Designing a nanobody against the ribosomal processing protease Prp

The target was the ribosomal processing cysteine protease Prp from a Candidatus Fermentithermobacillaceae bacterium.

Target sequence: MVRARLLRKPAAVASGRAVLCGYVVEGHAGHGKHGSDIVCAAVSAISQTILFALQDILGESEVECRVEEGDMRVCIAPDKAAEEGPKALLKAFELGMRSIAHSYPQSVRIDDTGH

Starting nanobody (VHH): QVQLVESGGGLVQPGGSLRLSCAASGSTFRYNSRGWYRQAPGKQRELVAHIIGRSTTIYADSVKGRFTISRDNAKNTVYLQMNSLKPEDTAVYYCNEALFIDLFSDGPGAGGYQSWGQGTQVTVSS

Every structure and binding effect here was computed, and none was measured. Residues are numbered sequentially along each chain, without an antibody numbering scheme.

The starting design laid CDR3 along a target helix. The binder's Phe100 sat on Ala41, Ser44 and Ala45, and its Phe104 on Val25, Cys40, Val43, Ser44 and Gly70, while the loop's backbone hydrogen-bonded to the target's Ala29, Ser44, Gln48 and Gly70. CDR2 covered the target strand carrying Val67. The binder's Arg30, Tyr31 and Arg54 gathered around the target's Asp56, and framework Lys64 formed a salt bridge with the target's Glu68.

Each mutant was made from the best design so far and compared with it. Mutations were carried forward only when the prediction improved.

Mutant 1. Tyrosine 31 to histidine and proline 108 to serine left predicted binding about the same. The new CDR1 histidine still lay against the target's Phe52 and hydrogen-bonded to its Asp56, so a smaller polar ring could apparently do the same job. In CDR3, serine gave up most of the proline's contact with the target's Glu69.

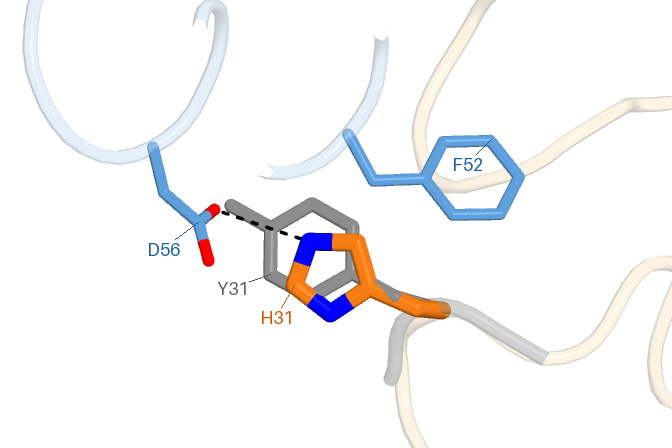
Tyrosine 31 to histidine near the target's Phe52 and Asp56, with the old side chain gray, the new one orange and target residues blue. Dashes in these pictures mark polar contacts in a single prediction; the description keeps to bonds found in a majority of the models.

Mutant 2. Aspartate 106 to methionine and proline 108 to asparagine, both in CDR3, made no real difference to the modelled interface. Methionine rested on the target's His28, beside a stretch that aspartate had only grazed. Asparagine lost hold of the target's Glu69, and the binder's Arg54 lost its salt bridge to Glu60, so the changes may have cancelled.

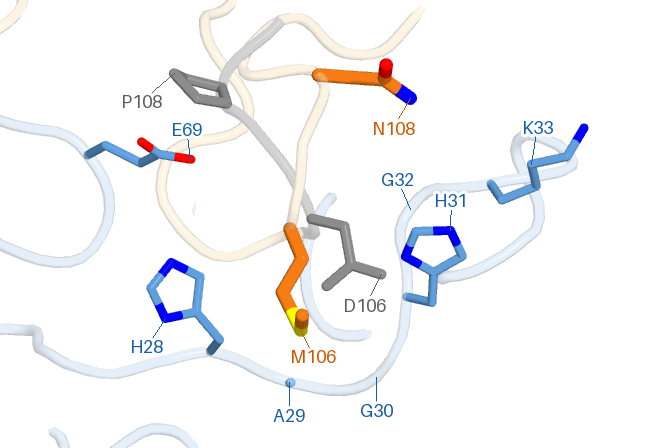
Aspartate 106 to methionine and proline 108 to asparagine, with the target's His28 to Lys33 and Glu69.

Mutant 3. With isoleucine 52 to leucine and isoleucine 101 to proline, the prediction held level. The CDR2 leucine stayed on the target's Val67 and exchanged Gln48 for Phe52. Proline kept the CDR3 hydrogen bond to the target's Gln48, which came from the backbone and so needed no particular side chain.

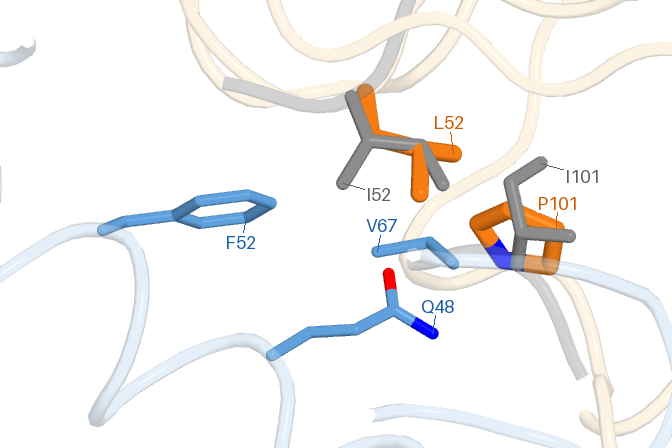
Isoleucine 52 to leucine and isoleucine 101 to proline, with the target's Gln48, Phe52 and Val67.

Mutant 4. Threonine 56 to isoleucine and aspartate 102 to alanine gave neither a predicted gain nor a loss. Without a hydroxyl, the CDR2 residue lost its hydrogen bond to the target's Gln55, but added Leu51 to its contacts with Cys65 and Val67. The binder's neighboring Ile52 slipped off Gln48 and Val67, perhaps offsetting that. Position 102 in CDR3 only brushed the target in either form.

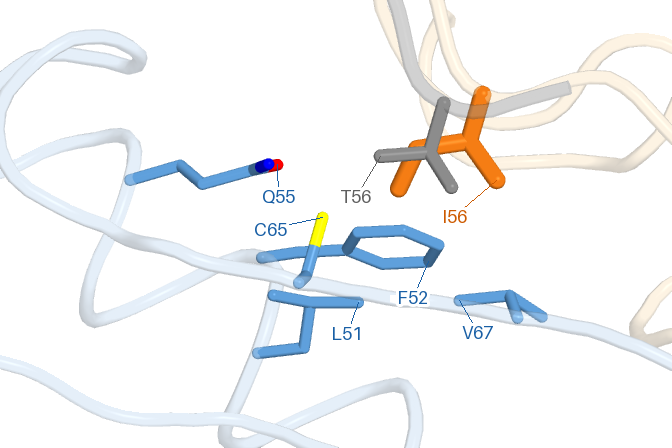
Threonine 56 to isoleucine, with the target's Leu51, Phe52, Gln55, Cys65 and Val67.

Mutant 5. Phenylalanine 104 to leucine was roughly neutral in the prediction. Leucine kept the target's Val25, Cys40 and Val43 and reached Val2, while leaving Ser44 and Gly70. Its backbone hydrogen bond moved from the target's Ala29 to His28. This largely hydrophobic pocket seemed able to accept a nonaromatic side chain.

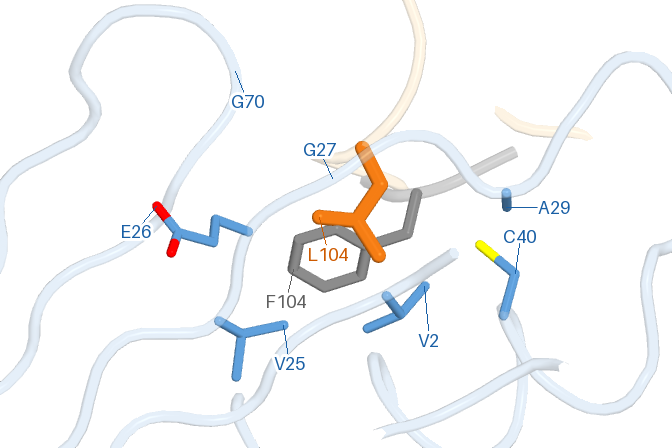
Phenylalanine 104 to leucine, with target residues including Val2, Val25, Ala29, Cys40 and Gly70.

Mutant 6. After serine 33 to glycine and phenylalanine 100 to methionine, the modelled interface was about as good as before. The CDR1 serine had hardly met the target's Gln48, so glycine had little to lose. In CDR3, flexible methionine stayed on the target's Ala45 and shifted along the helix, from Ala41 and Ser44 to Gln48 and Thr49.

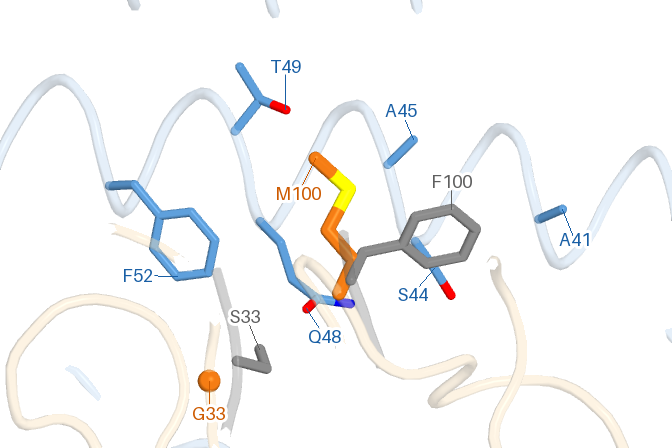
Phenylalanine 100 to methionine and serine 33 to glycine, with target residues including Ala45, Gln48 and Thr49.

Mutant 7. Serine 55 to phenylalanine in CDR2 left the prediction essentially unchanged. The ring lay against the target's Gln55 and Glu60, replacing serine's hydrogen bond to Glu60, and the binder's Arg54 lost its salt bridge there too. Added packing may have just paid for the lost polar bonds.

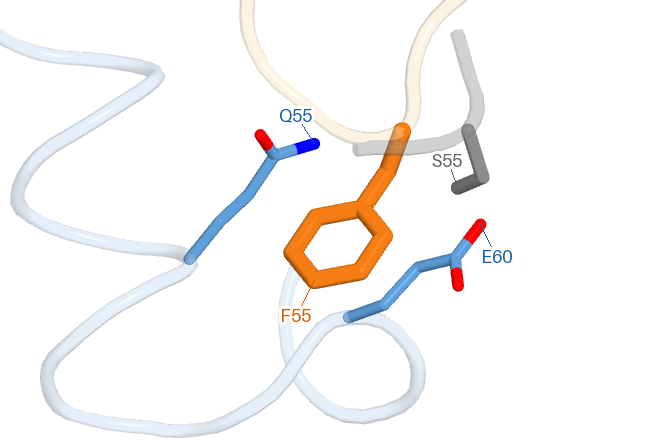
Serine 55 to phenylalanine beside the target's Gln55 and Glu60.

Mutant 8. Isoleucine 58 to valine produced a predicted gain and was carried forward. Isoleucine had touched the target's Glu68, whereas valine touched both Val67 and Glu68. Further off, the binder's Phe100 moved from Ala41 and Ser44 toward Gln48. The shorter side chain may have let CDR2 settle better against the strand, although Ile58 had also reached Val67 in several neutral mutants, so that contact alone was not the explanation.

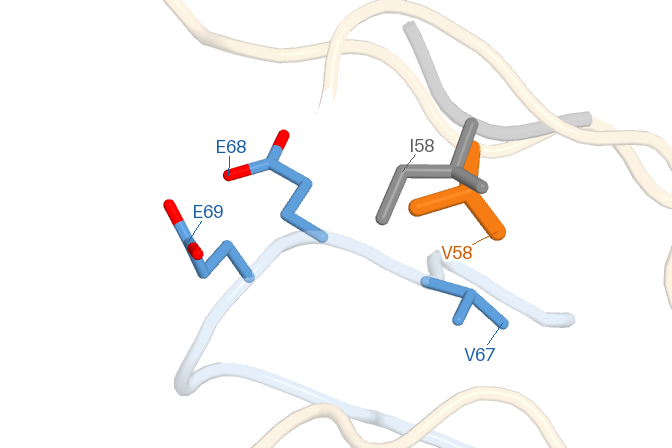
Isoleucine 58 to valine, with the target's Val67, Glu68 and Glu69.

Mutant 9. With glycine 53 to leucine and aspartate 106 to serine, the modelled interface deteriorated. The CDR2 glycine had scarcely touched the target's Phe52, but leucine pressed on it and on Leu51. The binder's Ile52 and Phe100 lost the contacts they now had with Phe52, and its Tyr31 lost the hydrogen bond to Asp56. Position 106 stayed peripheral. Crowding by leucine was a plausible cause, though it was not tested alone.

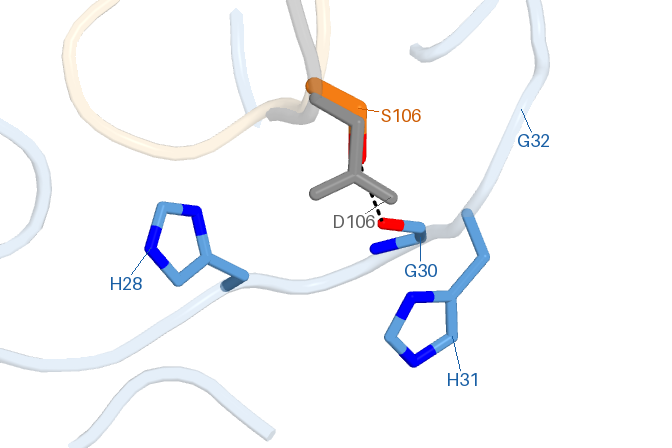
Aspartate 106 to serine near the target's His28, Gly30, His31 and Gly32.

Mutant 10. Isoleucine 101 to leucine and aspartate 106 to serine improved the modelled interface, and both joined Val58 in the best design so far. Leucine kept the backbone hydrogen bond to the target's Gln48, and serine, like aspartate, only skimmed His28. The contacts did not explain the gain, and neither mutation could claim it alone.

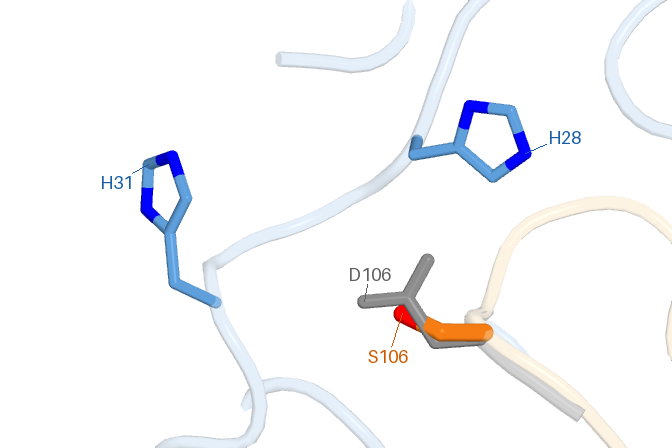
Aspartate 106 to serine near the target's His28 and His31.

Mutant 11. Phenylalanine 104 to isoleucine and serine 106 to tyrosine brought a predicted loss. Isoleucine touched only the target's Val2 and Cys40, giving up Val25, Val43, Ser44, Gly70 and the backbone bond to Ala29. Tyrosine lay against the target's Glu68 and Glu69 and hydrogen-bonded to their backbone, while the binder's Ile52 left Val67. The new surface contacts apparently could not make up for a poorly filled pocket.

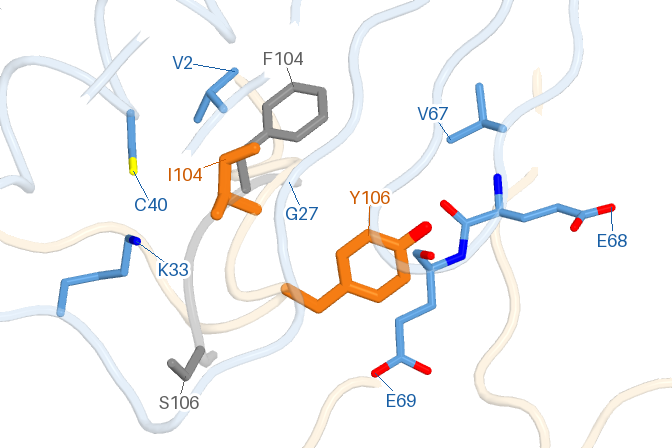
Phenylalanine 104 to isoleucine and serine 106 to tyrosine, with target residues including Val2, Cys40, Glu68 and Glu69.

Mutant 12. Leucine 99 to alanine and glutamine 114 to glycine gave a predicted gain, and both were kept. Neither CDR3 position had a lasting contact with the target before or after. Smaller residues near the ends of the loop may have helped it adopt its bound shape, but the contacts offered no evidence for this.

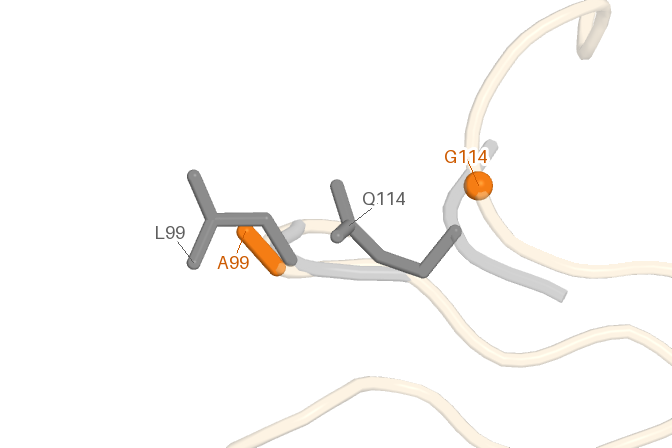
Leucine 99 to alanine and glutamine 114 to glycine, with no target residue close enough to be drawn.

Mutant 13. The modelled interface deteriorated with glycine 53 to tyrosine and tyrosine 113 to valine. The new tyrosine lay on the target's Phe52 and hydrogen-bonded to Asp56, while the binder's Tyr31 lost those very interactions. As in mutant 9, bulk at position 53 seemed to displace an existing partner. Position 113 in CDR3 had no stable target contact, but an indirect effect remained possible.

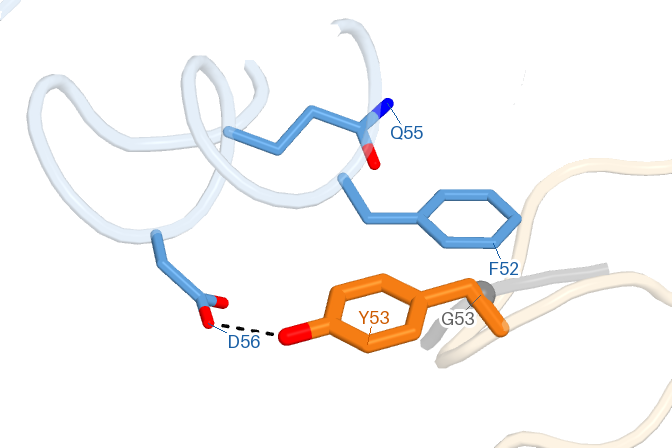
Glycine 53 to tyrosine, with the target's Phe52, Gln55 and Asp56.

Mutant 14. Isoleucine 52 to valine and phenylalanine 104 to tyrosine led to a predicted loss. The shorter valine no longer reached the target's Val67. Tyrosine kept phenylalanine's contacts, added the target's Val2 and Cys40, and hydrogen-bonded to the backbone of Val25. The cost could have come from thinner CDR2 packing or from burying a hydroxyl, and this pair could not separate the two.

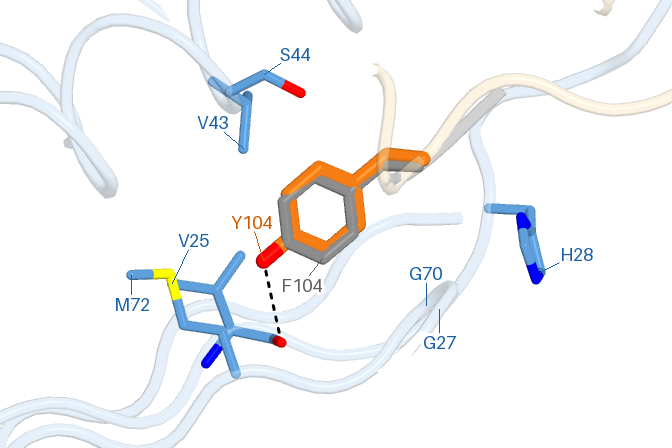
Phenylalanine 104 to tyrosine, with target residues including Val25, Val43, Ser44 and Gly70.

Mutant 15. Phenylalanine 104 to isoleucine, on its own, caused a large predicted loss. Isoleucine touched the target's Val2, Cys40 and Val43 and kept the backbone bond to Ala29, but left Val25, Ser44 and Gly70. The binder's Leu103 lost its backbone bond to Ser44, and its Arg54 lost the salt bridge to Asp56. Leucine had been tolerated in the starting design, which suggested a problem of shape: isoleucine branches next to the backbone and failed to reach Val25 in both attempts.

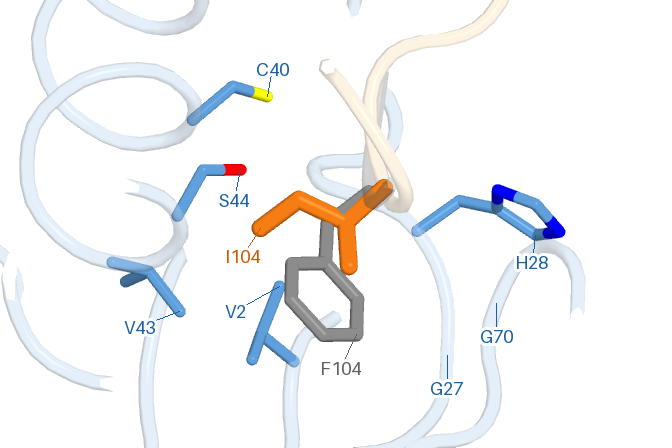
Phenylalanine 104 to isoleucine, with target residues including Val2, His28, Cys40, Val43 and Ser44.

The best design overall was mutant 12, with a confidently modelled interface and a large predicted gain over the start. It carried isoleucine 58 to valine, leucine 99 to alanine, isoleucine 101 to leucine, aspartate 106 to serine and glutamine 114 to glycine.

Final nanobody: QVQLVESGGGLVQPGGSLRLSCAASGSTFRYNSRGWYRQAPGKQRELVAHIIGRSTTVYADSVKGRFTISRDNAKNTVYLQMNSLKPEDTAVYYCNEAAFLDLFSSGPGAGGYGSWGQGTQVTVSS

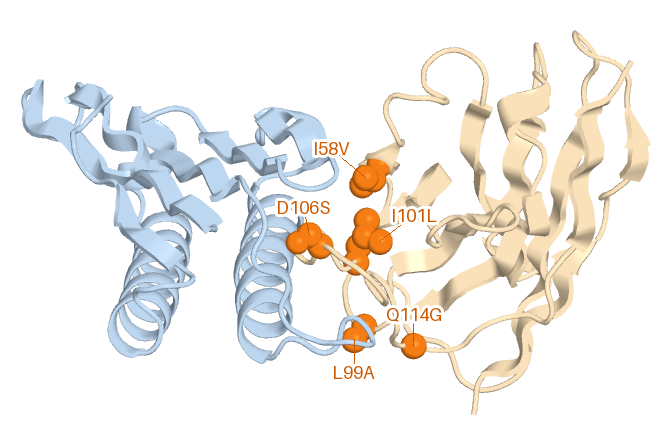
The whole final complex, with the target pale blue, the binder pale orange and side chains that differ from the start as orange spheres.

For this target, the predictions favored a hydrophobic side chain at binder position 104 that reached the target's Val25 and Val43. Phenylalanine served, and leucine was tolerated. Around it, the backbone of binder residues 101, 103 and 104 bonded to the target's Ala29, Ser44, Gln48 and Gly70, while Phe100 covered the helix. CDR2 did best with valine at 58 and a residue at 52 long enough to reach the target's Val67. Binder position 31 suited a ring that could lie on Phe52 and hydrogen-bond to Asp56, and the binder's Arg54 and Lys64 supplied positive charge for the target's Asp56 and Glu68. The pairings of Leu101 with Ser106 and Ala99 with Gly114 were also favored, for reasons the contacts left open.

The predictions argued against isoleucine at binder position 104 and, less firmly, against bulk in place of Gly53 or the combination of Val52 with Tyr104. Larger side chains that added contacts tended to displace existing ones, with no predicted benefit.